# Fitting a nanobody to a helical face of prephenate dehydrogenase

A mostly helical protein surface poses a mixed chemical problem. Its nonpolar side chains need partners of matching shape, while the polar and charged groups between them need either a partner or continued access to water. The target here is such a surface on prephenate dehydrogenase from Oceanospirillales, and the sequence may be only one domain of the enzyme. The binder is a nanobody of 121 residues.

Target sequence: MSEMTEAGISQATRQAVVDKLTDNMKQLYPLAQRADEELEMLKKQNKGKFSAIFQTGSPFAAESDRFLPYMVEAANELTALLKIDDEDFKPQLQELMQKIQLLHQVLQKFHAVTDEEAAQASSN

Starting nanobody: QVQLVESGGGLVQAGGSLRLSCAASGFTFNNPLMHWYRQAPGKEREWVAAILESIDLIHYADSVKGRFTISRDNAKNTVYLQMNSLKPEDTAVYYCNVEYVDSSGRFREYWGQGTQVTVSA

In silico complex, binder last:
Amino acid sequence: MSEMTEAGISQATRQAVVDKLTDNMKQLYPLAQRADEELEMLKKQNKGKFSAIFQTGSPFAAESDRFLPYMVEAANELTALLKIDDEDFKPQLQELMQKIQLLHQVLQKFHAVTDEEAAQASSN
Amino acid sequence: QVQLVESGGGLVQAGGSLRLSCAASGFTFNNPLMHWYRQAPGKEREWVAAILESIDLIHYADSVKGRFTISRDNAKNTVYLQMNSLKPEDTAVYYCNVEYVDSSGRFREYWGQGTQVTVSA
Repeated sequence: MSEMTEAGISQATRQAVVDKLTDNMKQLYPLAQRADEELEMLKKQNKGKFSAIFQTGSPFAAESDRFLPYMVEAANELTALLKIDDEDFKPQLQELMQKIQLLHQVLQKFHAVTDEEAAQASSN
Repeated sequence: QVQLVESGGGLVQAGGSLRLSCAASGFTFNNPLMHWYRQAPGKEREWVAAILESIDLIHYADSVKGRFTISRDNAKNTVYLQMNSLKPEDTAVYYCNVEYVDSSGRFREYWGQGTQVTVSA
């Protein structure tokens, strides 16, 4: 009989991790929502095609030309962490953290570019 | 077929209150991201509020923060927007929006037909 005690992850530990990542998601949401509003305006102006934010081969299963669908995917996985088997918890947590980090990085770049373009327009 | 139906709009004086409802039919969402949007005449559609109840995410546009409250009743498959201290600037058609990513990673988005809110001075 292998000892499960050294491998078990308490529900309290799971809840603490989920709470921290939930706070991250709540901070990320306004950035994603604002970005999607700006993307909608750009699509109307350009009438052009927009590629998925994250292409095939990324950690995300969703493929969307908007940010919020990726937020929903991450939120679903976050709530699943409370119920996943102990042996799957760490790998799933690592994948979720990678997704959240990717969203932060891309949203940061998106807003840096759009803020720079807005500053240039107002100086004209 | 999936349908979202908004109700509760109407004419109200500035300073008044209205409560909007968005009832979903034809399906049950599992952990959806739900929004209210609005569109005033001659303006672009504007996001108002969001709720993702499973992680207690509730967020508001700055223009309505402190005056509007979004909530959800999962048992009735309904999202609400309580609007207090209404201003003429809140006059718009209000739309319910639901976003969901299924297990295959496919994006699903549903919109209601909207309900008119008119706030007189």

All structures and binding outcomes here are computational predictions, not measurements. Residues are numbered sequentially along each chain, not by an antibody scheme.

At the start, the nanobody's CDR1 and CDR2 loops meet the target's Lys26, Tyr29, Pro30, Leu68, Val72, Ala75 and Asn76. CDR3 reaches the target's Pro69 and Arg66, and the framework adds contacts farther out. Each trial makes one or more mutations in the reference, meaning the best design so far.

## CDR2 and CDR3 against the helices

Trial 1 is L52F+S54D+F107M. In the binder's CDR2, Leu52 only grazes the target's Ala75 and Ser54 grazes Thr79, while Phe107 in CDR3 rests on the target's Pro69. Predicted affinity decreases sharply, and the variant has no reliable docked structure. Added bulk, a new charge and the loss of a ring are all possible causes that this trial cannot separate. The starting design remains the reference.

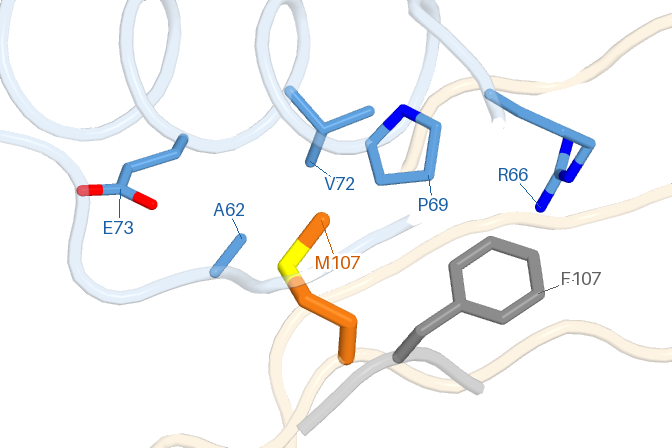
F107M near the target's Arg66, Pro69 and Val72, with the old side chain gray, the new one orange and target residues blue. Throughout, dashed lines are the polar contacts of just the one model drawn; a bond that most other predictions lack is treated as absent in the text.

Trial 2 makes L57M alone, at a CDR2 leucine that lies against the target's Lys26 and Tyr29. The result is a large predicted loss, again without a dependable pose, so leucine stays. Methionine is also hydrophobic, but it is longer, unbranched and more flexible. This spot may need a compact shape as well as a nonpolar surface.

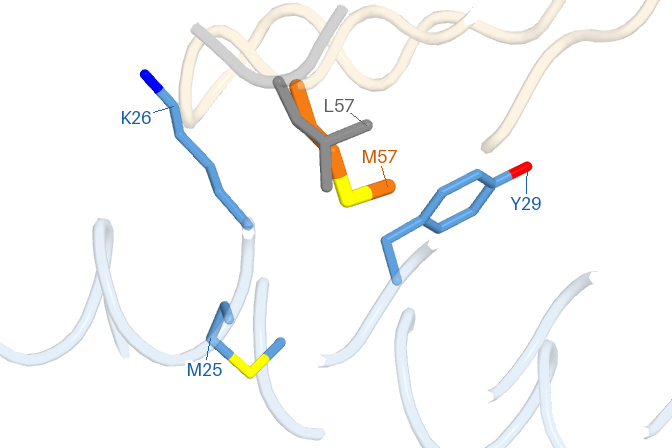
L57M beside the target's Met25, Lys26 and Tyr29.

## CDR1 and the surface around the target's Tyr29

In trial 3, N30P replaces a CDR1 asparagine that has no consistent contact with the target. The variant is predicted to bind more tightly and becomes the reference. Pro30 makes no consistent contact either, so contacts do not explain the gain. Proline restricts the backbone and may favor a loop shape that presents the binder's nearby Asn31 and Leu33 well.

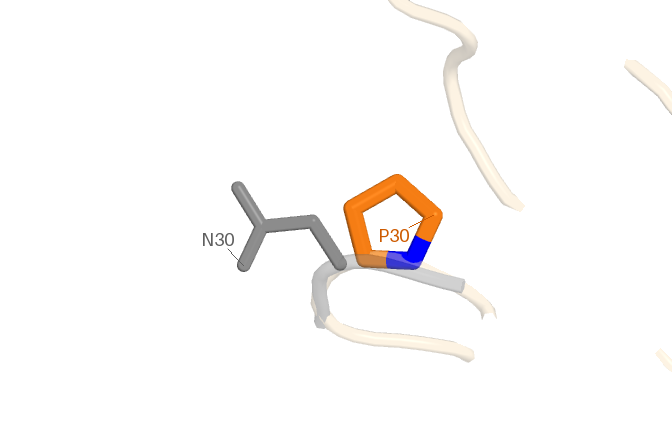
N30P, with no target residue close enough to be drawn.

Trial 4 combines D56M+H59G+F107K. The binder's Asp56 shares a backbone hydrogen bond with the target's Lys26, and its His59 lies on the target's Tyr29 and Pro30. In the current reference, Phe107 touches the target's Ala62, Pro69 and Val72. This combination is expected to be a much weaker binder, cannot be placed confidently and is dropped. Glycine removes a packing surface, and lysine brings positive charge near the target's Arg66, but no single mutation can be blamed.

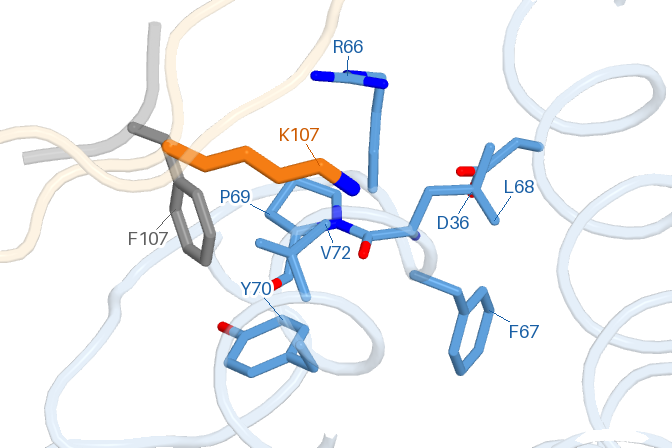
F107K, with the variant laid onto the earlier design's pose, near the target's Arg66, Pro69 and Val72.

Trial 5, L33I, changes the CDR1 leucine that nestles among the target's Tyr29, Leu68 and Val72. Predicted affinity falls steeply, no trustworthy pose emerges, and Leu33 is retained. Isoleucine has the same atoms as leucine but branches one carbon closer to the backbone. That probably moves bulk to where this hydrophobic cluster, or the loop itself, cannot accept it.

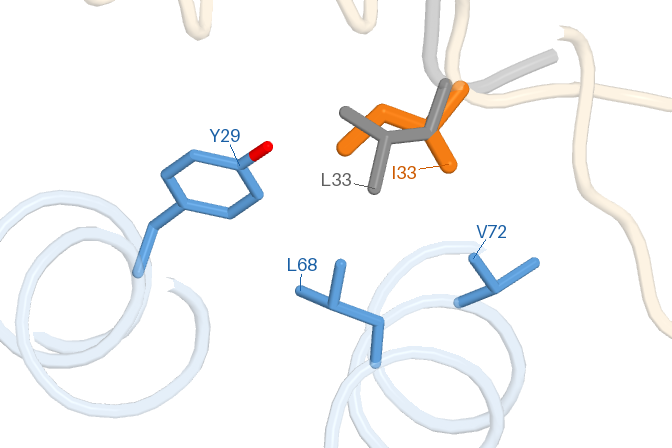
L33I among the target's Tyr29, Leu68 and Val72.

## Around the target's Pro69, Val72 and Asn76

Trial 6 tests F107Y, adding a hydroxyl to the binder ring that covers the target's Ala62, Pro69 and Val72. Predicted affinity is essentially unchanged, so the reference keeps phenylalanine. Tyr107 still sits on Pro69 and forms a hydrogen bond to the target's Arg66, but it no longer packs against Ala62 or Val72. The new bond may simply offset the lost packing.

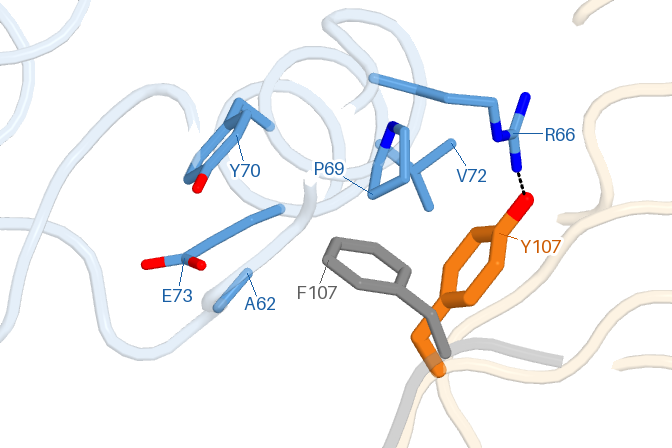
F107Y near the target's Ala62, Arg66, Pro69 and Val72.

Trial 7 introduces N31F in CDR1, where the binder's asparagine hydrogen-bonds to the target's Asn76. The variant is predicted to bind far more weakly, lacks a credible pose and is set aside. A phenyl ring cannot replace the amide's hydrogen bond, and it may also crowd the helix.

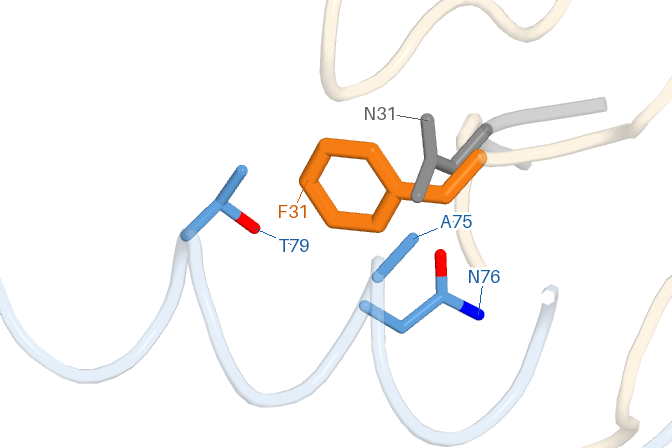
N31F facing the target's Ala75, Asn76 and Thr79.

Trial 8 changes the same partner of the target's Asn76 with N31S. Predicted affinity decreases, though less than with phenylalanine, and Asn31 stays. Ser31 holds no lasting contact with the target. Serine is polar but shorter than asparagine, so the two trials together suggest that this position needs a hydrogen-bonding group with the right reach.

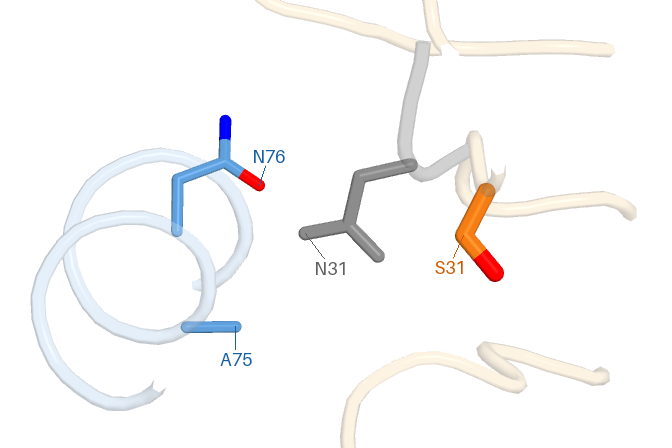
N31S facing the target's Ala75 and Asn76.

In trial 9, F107L swaps the CDR3 ring on the target's Ala62, Pro69 and Val72 for an aliphatic side chain. A large predicted loss follows, and the mutation is discarded. Leu107 keeps only the Pro69 contact. Tyrosine also gave up Ala62 and Val72, yet it retained a ring and added a hydrogen bond. Leucine offers neither, which suggests that a broad aromatic face suits this patch better.

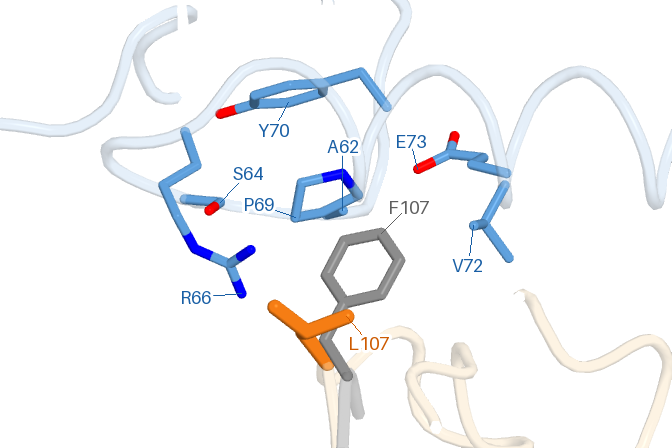
F107L near the target's Ala62, Pro69 and Val72.

Trial 10 is Y100H, at a CDR3 tyrosine that just brushes the target's Val72. The variant is expected to be a weaker binder, so Tyr100 remains. His100 brushes Val72 in the same way, leaving the loss unexplained by contacts. The larger ring may help support the binder's own loop.

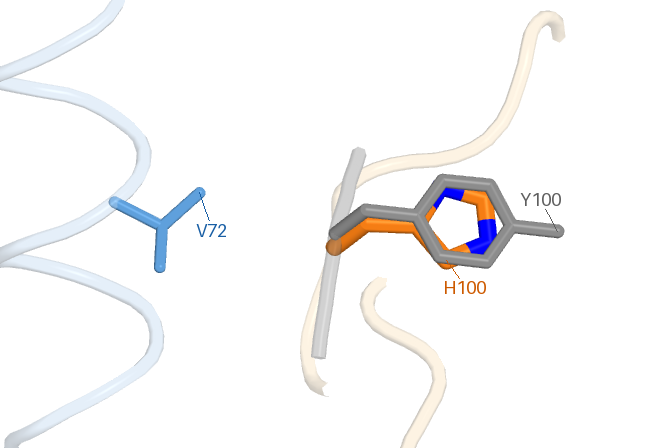
Y100H beside the target's Val72.

Trial 11 makes F29L at a CDR1 position without regular target contact. Predicted binding holds about level, and the reference is unchanged. Leu29 likewise stays off the target. Whatever the binder's Phe29 does within the fold, another hydrophobic residue seems able to do it.

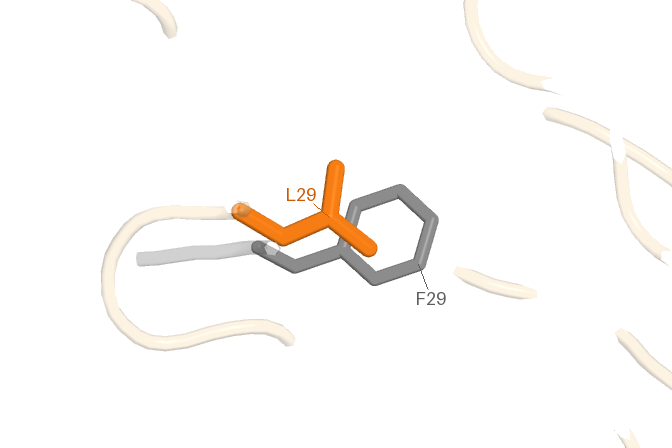
F29L, with no target residue near enough to be shown.

## The flanks at the target's Lys26 and Arg66

Trial 12 brings together D56N+E99G+F107Y. The binder's Asp56 has its backbone hydrogen bond with the target's Lys26, Glu99 in CDR3 forms a salt bridge with the target's Arg66, and Phe107 covers Ala62, Pro69 and Val72. Predicted affinity increases, and all three mutations enter the reference.

The binder's Asn56 preserves the backbone bond, Gly99 has no persistent target contact, and Tyr107 packs against Pro69 and Val72. Since F107Y alone was neutral, the gain probably involves one of the other mutations or their combination. Removing two negative charges could lower the cost of shedding water, or glycine could let CDR3 settle differently. Either way, the design can do without the Glu99 salt bridge.

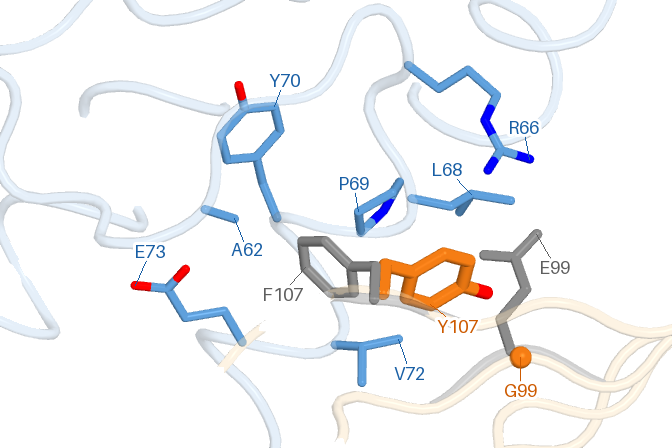
F107Y and E99G near the target's Arg66, Leu68, Pro69 and Val72.

Trial 13, L57V, shortens the CDR2 side chain lying against the target's Lys26 and Tyr29. This brings a predicted gain, and the variant becomes the reference. Val57 keeps both contacts while its surroundings adjust. The binder's Asn56 now touches the target's Thr22, and His59 reaches the target's Gln33. Backbone hydrogen bonds are lost between Asn56 and Lys26, and between the binder's Trp47 and the target's Glu37.

A smaller branched residue may let CDR2 seat more snugly. That reading agrees with the predicted loss for the longer methionine, although it was tried in an earlier background.

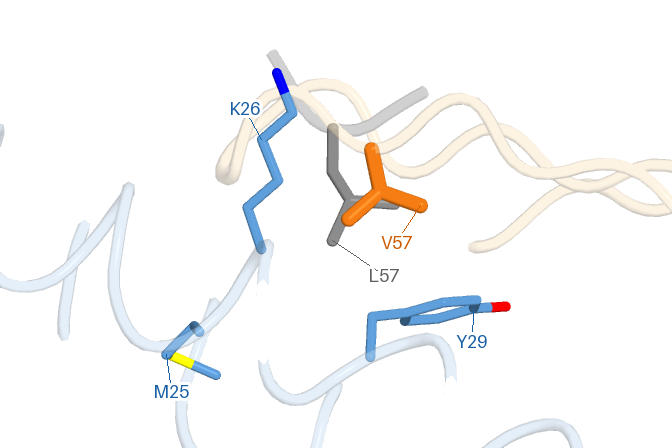
L57V beside the target's Met25, Lys26 and Tyr29.

Trial 14 applies N31G+V57R+G105N. The binder's Asn31 bonds to the target's Asn76, Val57 rests on Lys26 and Tyr29, and Gly105 in CDR3 skims the target's Ala61 and Ala62. The variant is predicted to bind much more weakly, with no convincing pose, and is not kept. Losing the amide at 31 and putting a long, positive side chain beside Lys26 both run against earlier preferences, but their shares, and that of G105N, are unknown.

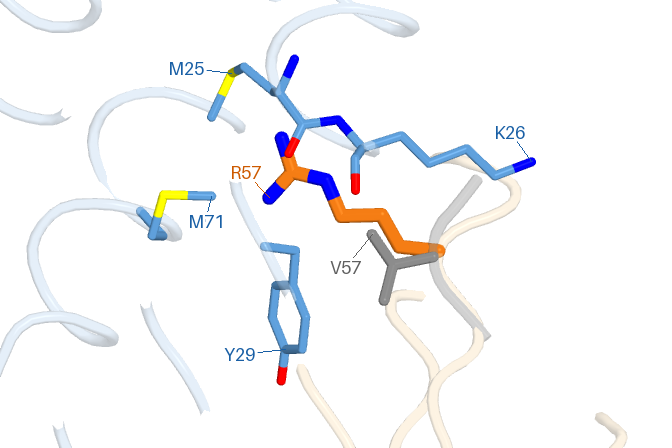
V57R, with the variant laid onto the earlier design's pose, near the target's Met25, Lys26, Tyr29 and Met71.

In trial 15, E109D shortens the CDR3 glutamate that forms a salt bridge with the target's Arg66. There is no appreciable change in predicted affinity, and Glu109 stays. Asp109 keeps the charge but loses steady contact with the target. The bridge therefore seems to add little, perhaps because water competes well for both partners.

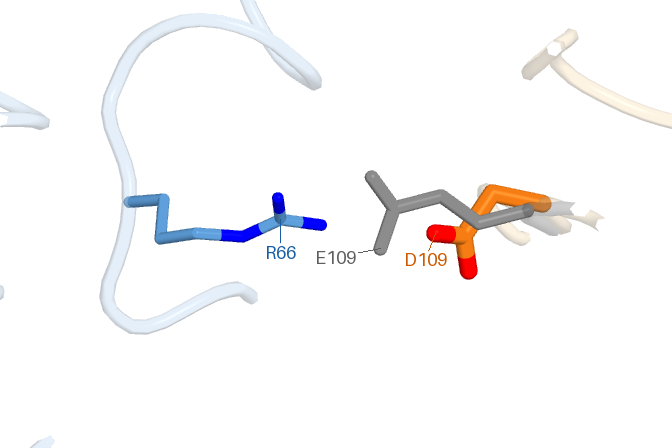
E109D and the target's Arg66.

Trial 16 makes S54T in CDR2, where serine lightly touches the target's Thr22, Ala75 and Thr79. The variant is predicted to bind about as tightly as the reference and is not adopted. Thr54 packs against Thr79, while the binder's Asn56 loses its contact with Thr22. One small contact appears to be traded for another.

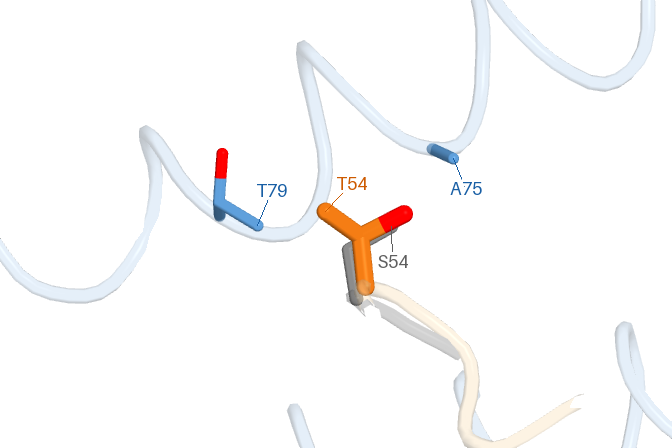
S54T beside the target's Ala75 and Thr79.

## The assembled interface

The best design is the one from trial 13, carrying N30P+D56N+L57V+E99G+F107Y. It is predicted to bind far more tightly than the starting nanobody, and its interface is modelled with confidence.

Final nanobody: QVQLVESGGGLVQAGGSLRLSCAASGFTFPNPLMHWYRQAPGKEREWVAAILESINVIHYADSVKGRFTISRDNAKNTVYLQMNSLKPEDTAVYYCNVGYVDSSGRYREYWGQGTQVTVSA

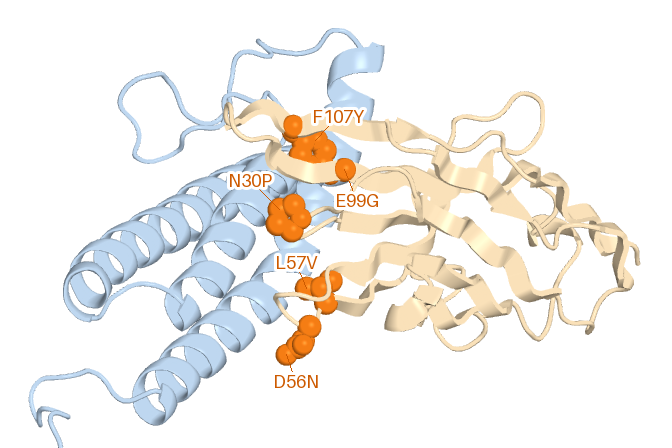
The whole final complex, with the target pale blue, the binder pale orange and the side chains that differ from the start as orange spheres.

## What this target wants from a binder

The predictions favor closely fitted packing around the target's Tyr29, Pro69 and Val72. In the binder, that means leucine at 33, a compact branched residue such as valine at 57, and phenylalanine or tyrosine at 107. They also favor asparagine at 31 to reach the target's Asn76. Proline at 30 and tyrosine at 100 are preferred despite little or no direct contact, while Asn56 and Gly99 are supported only as part of a combination with Tyr107.

The binder's His35, Trp47, Ala50, Ile55, His59 and Val101 complete much of the modelled surface, and its Glu44 pairs with the target's Lys44, though none of these is tested alone. Salt bridges to the target's Arg66 appear less important than the packing, and binder positions 29, 54 and 109 tolerate the conservative swaps tried.

The predictions disfavor long side chains at 57, branching next to the backbone at 33, loss of the ring at 107, and a shorter or bulky nonpolar replacement at 31. At these positions, a chemically similar residue is no safe substitute unless its shape and reach also fit.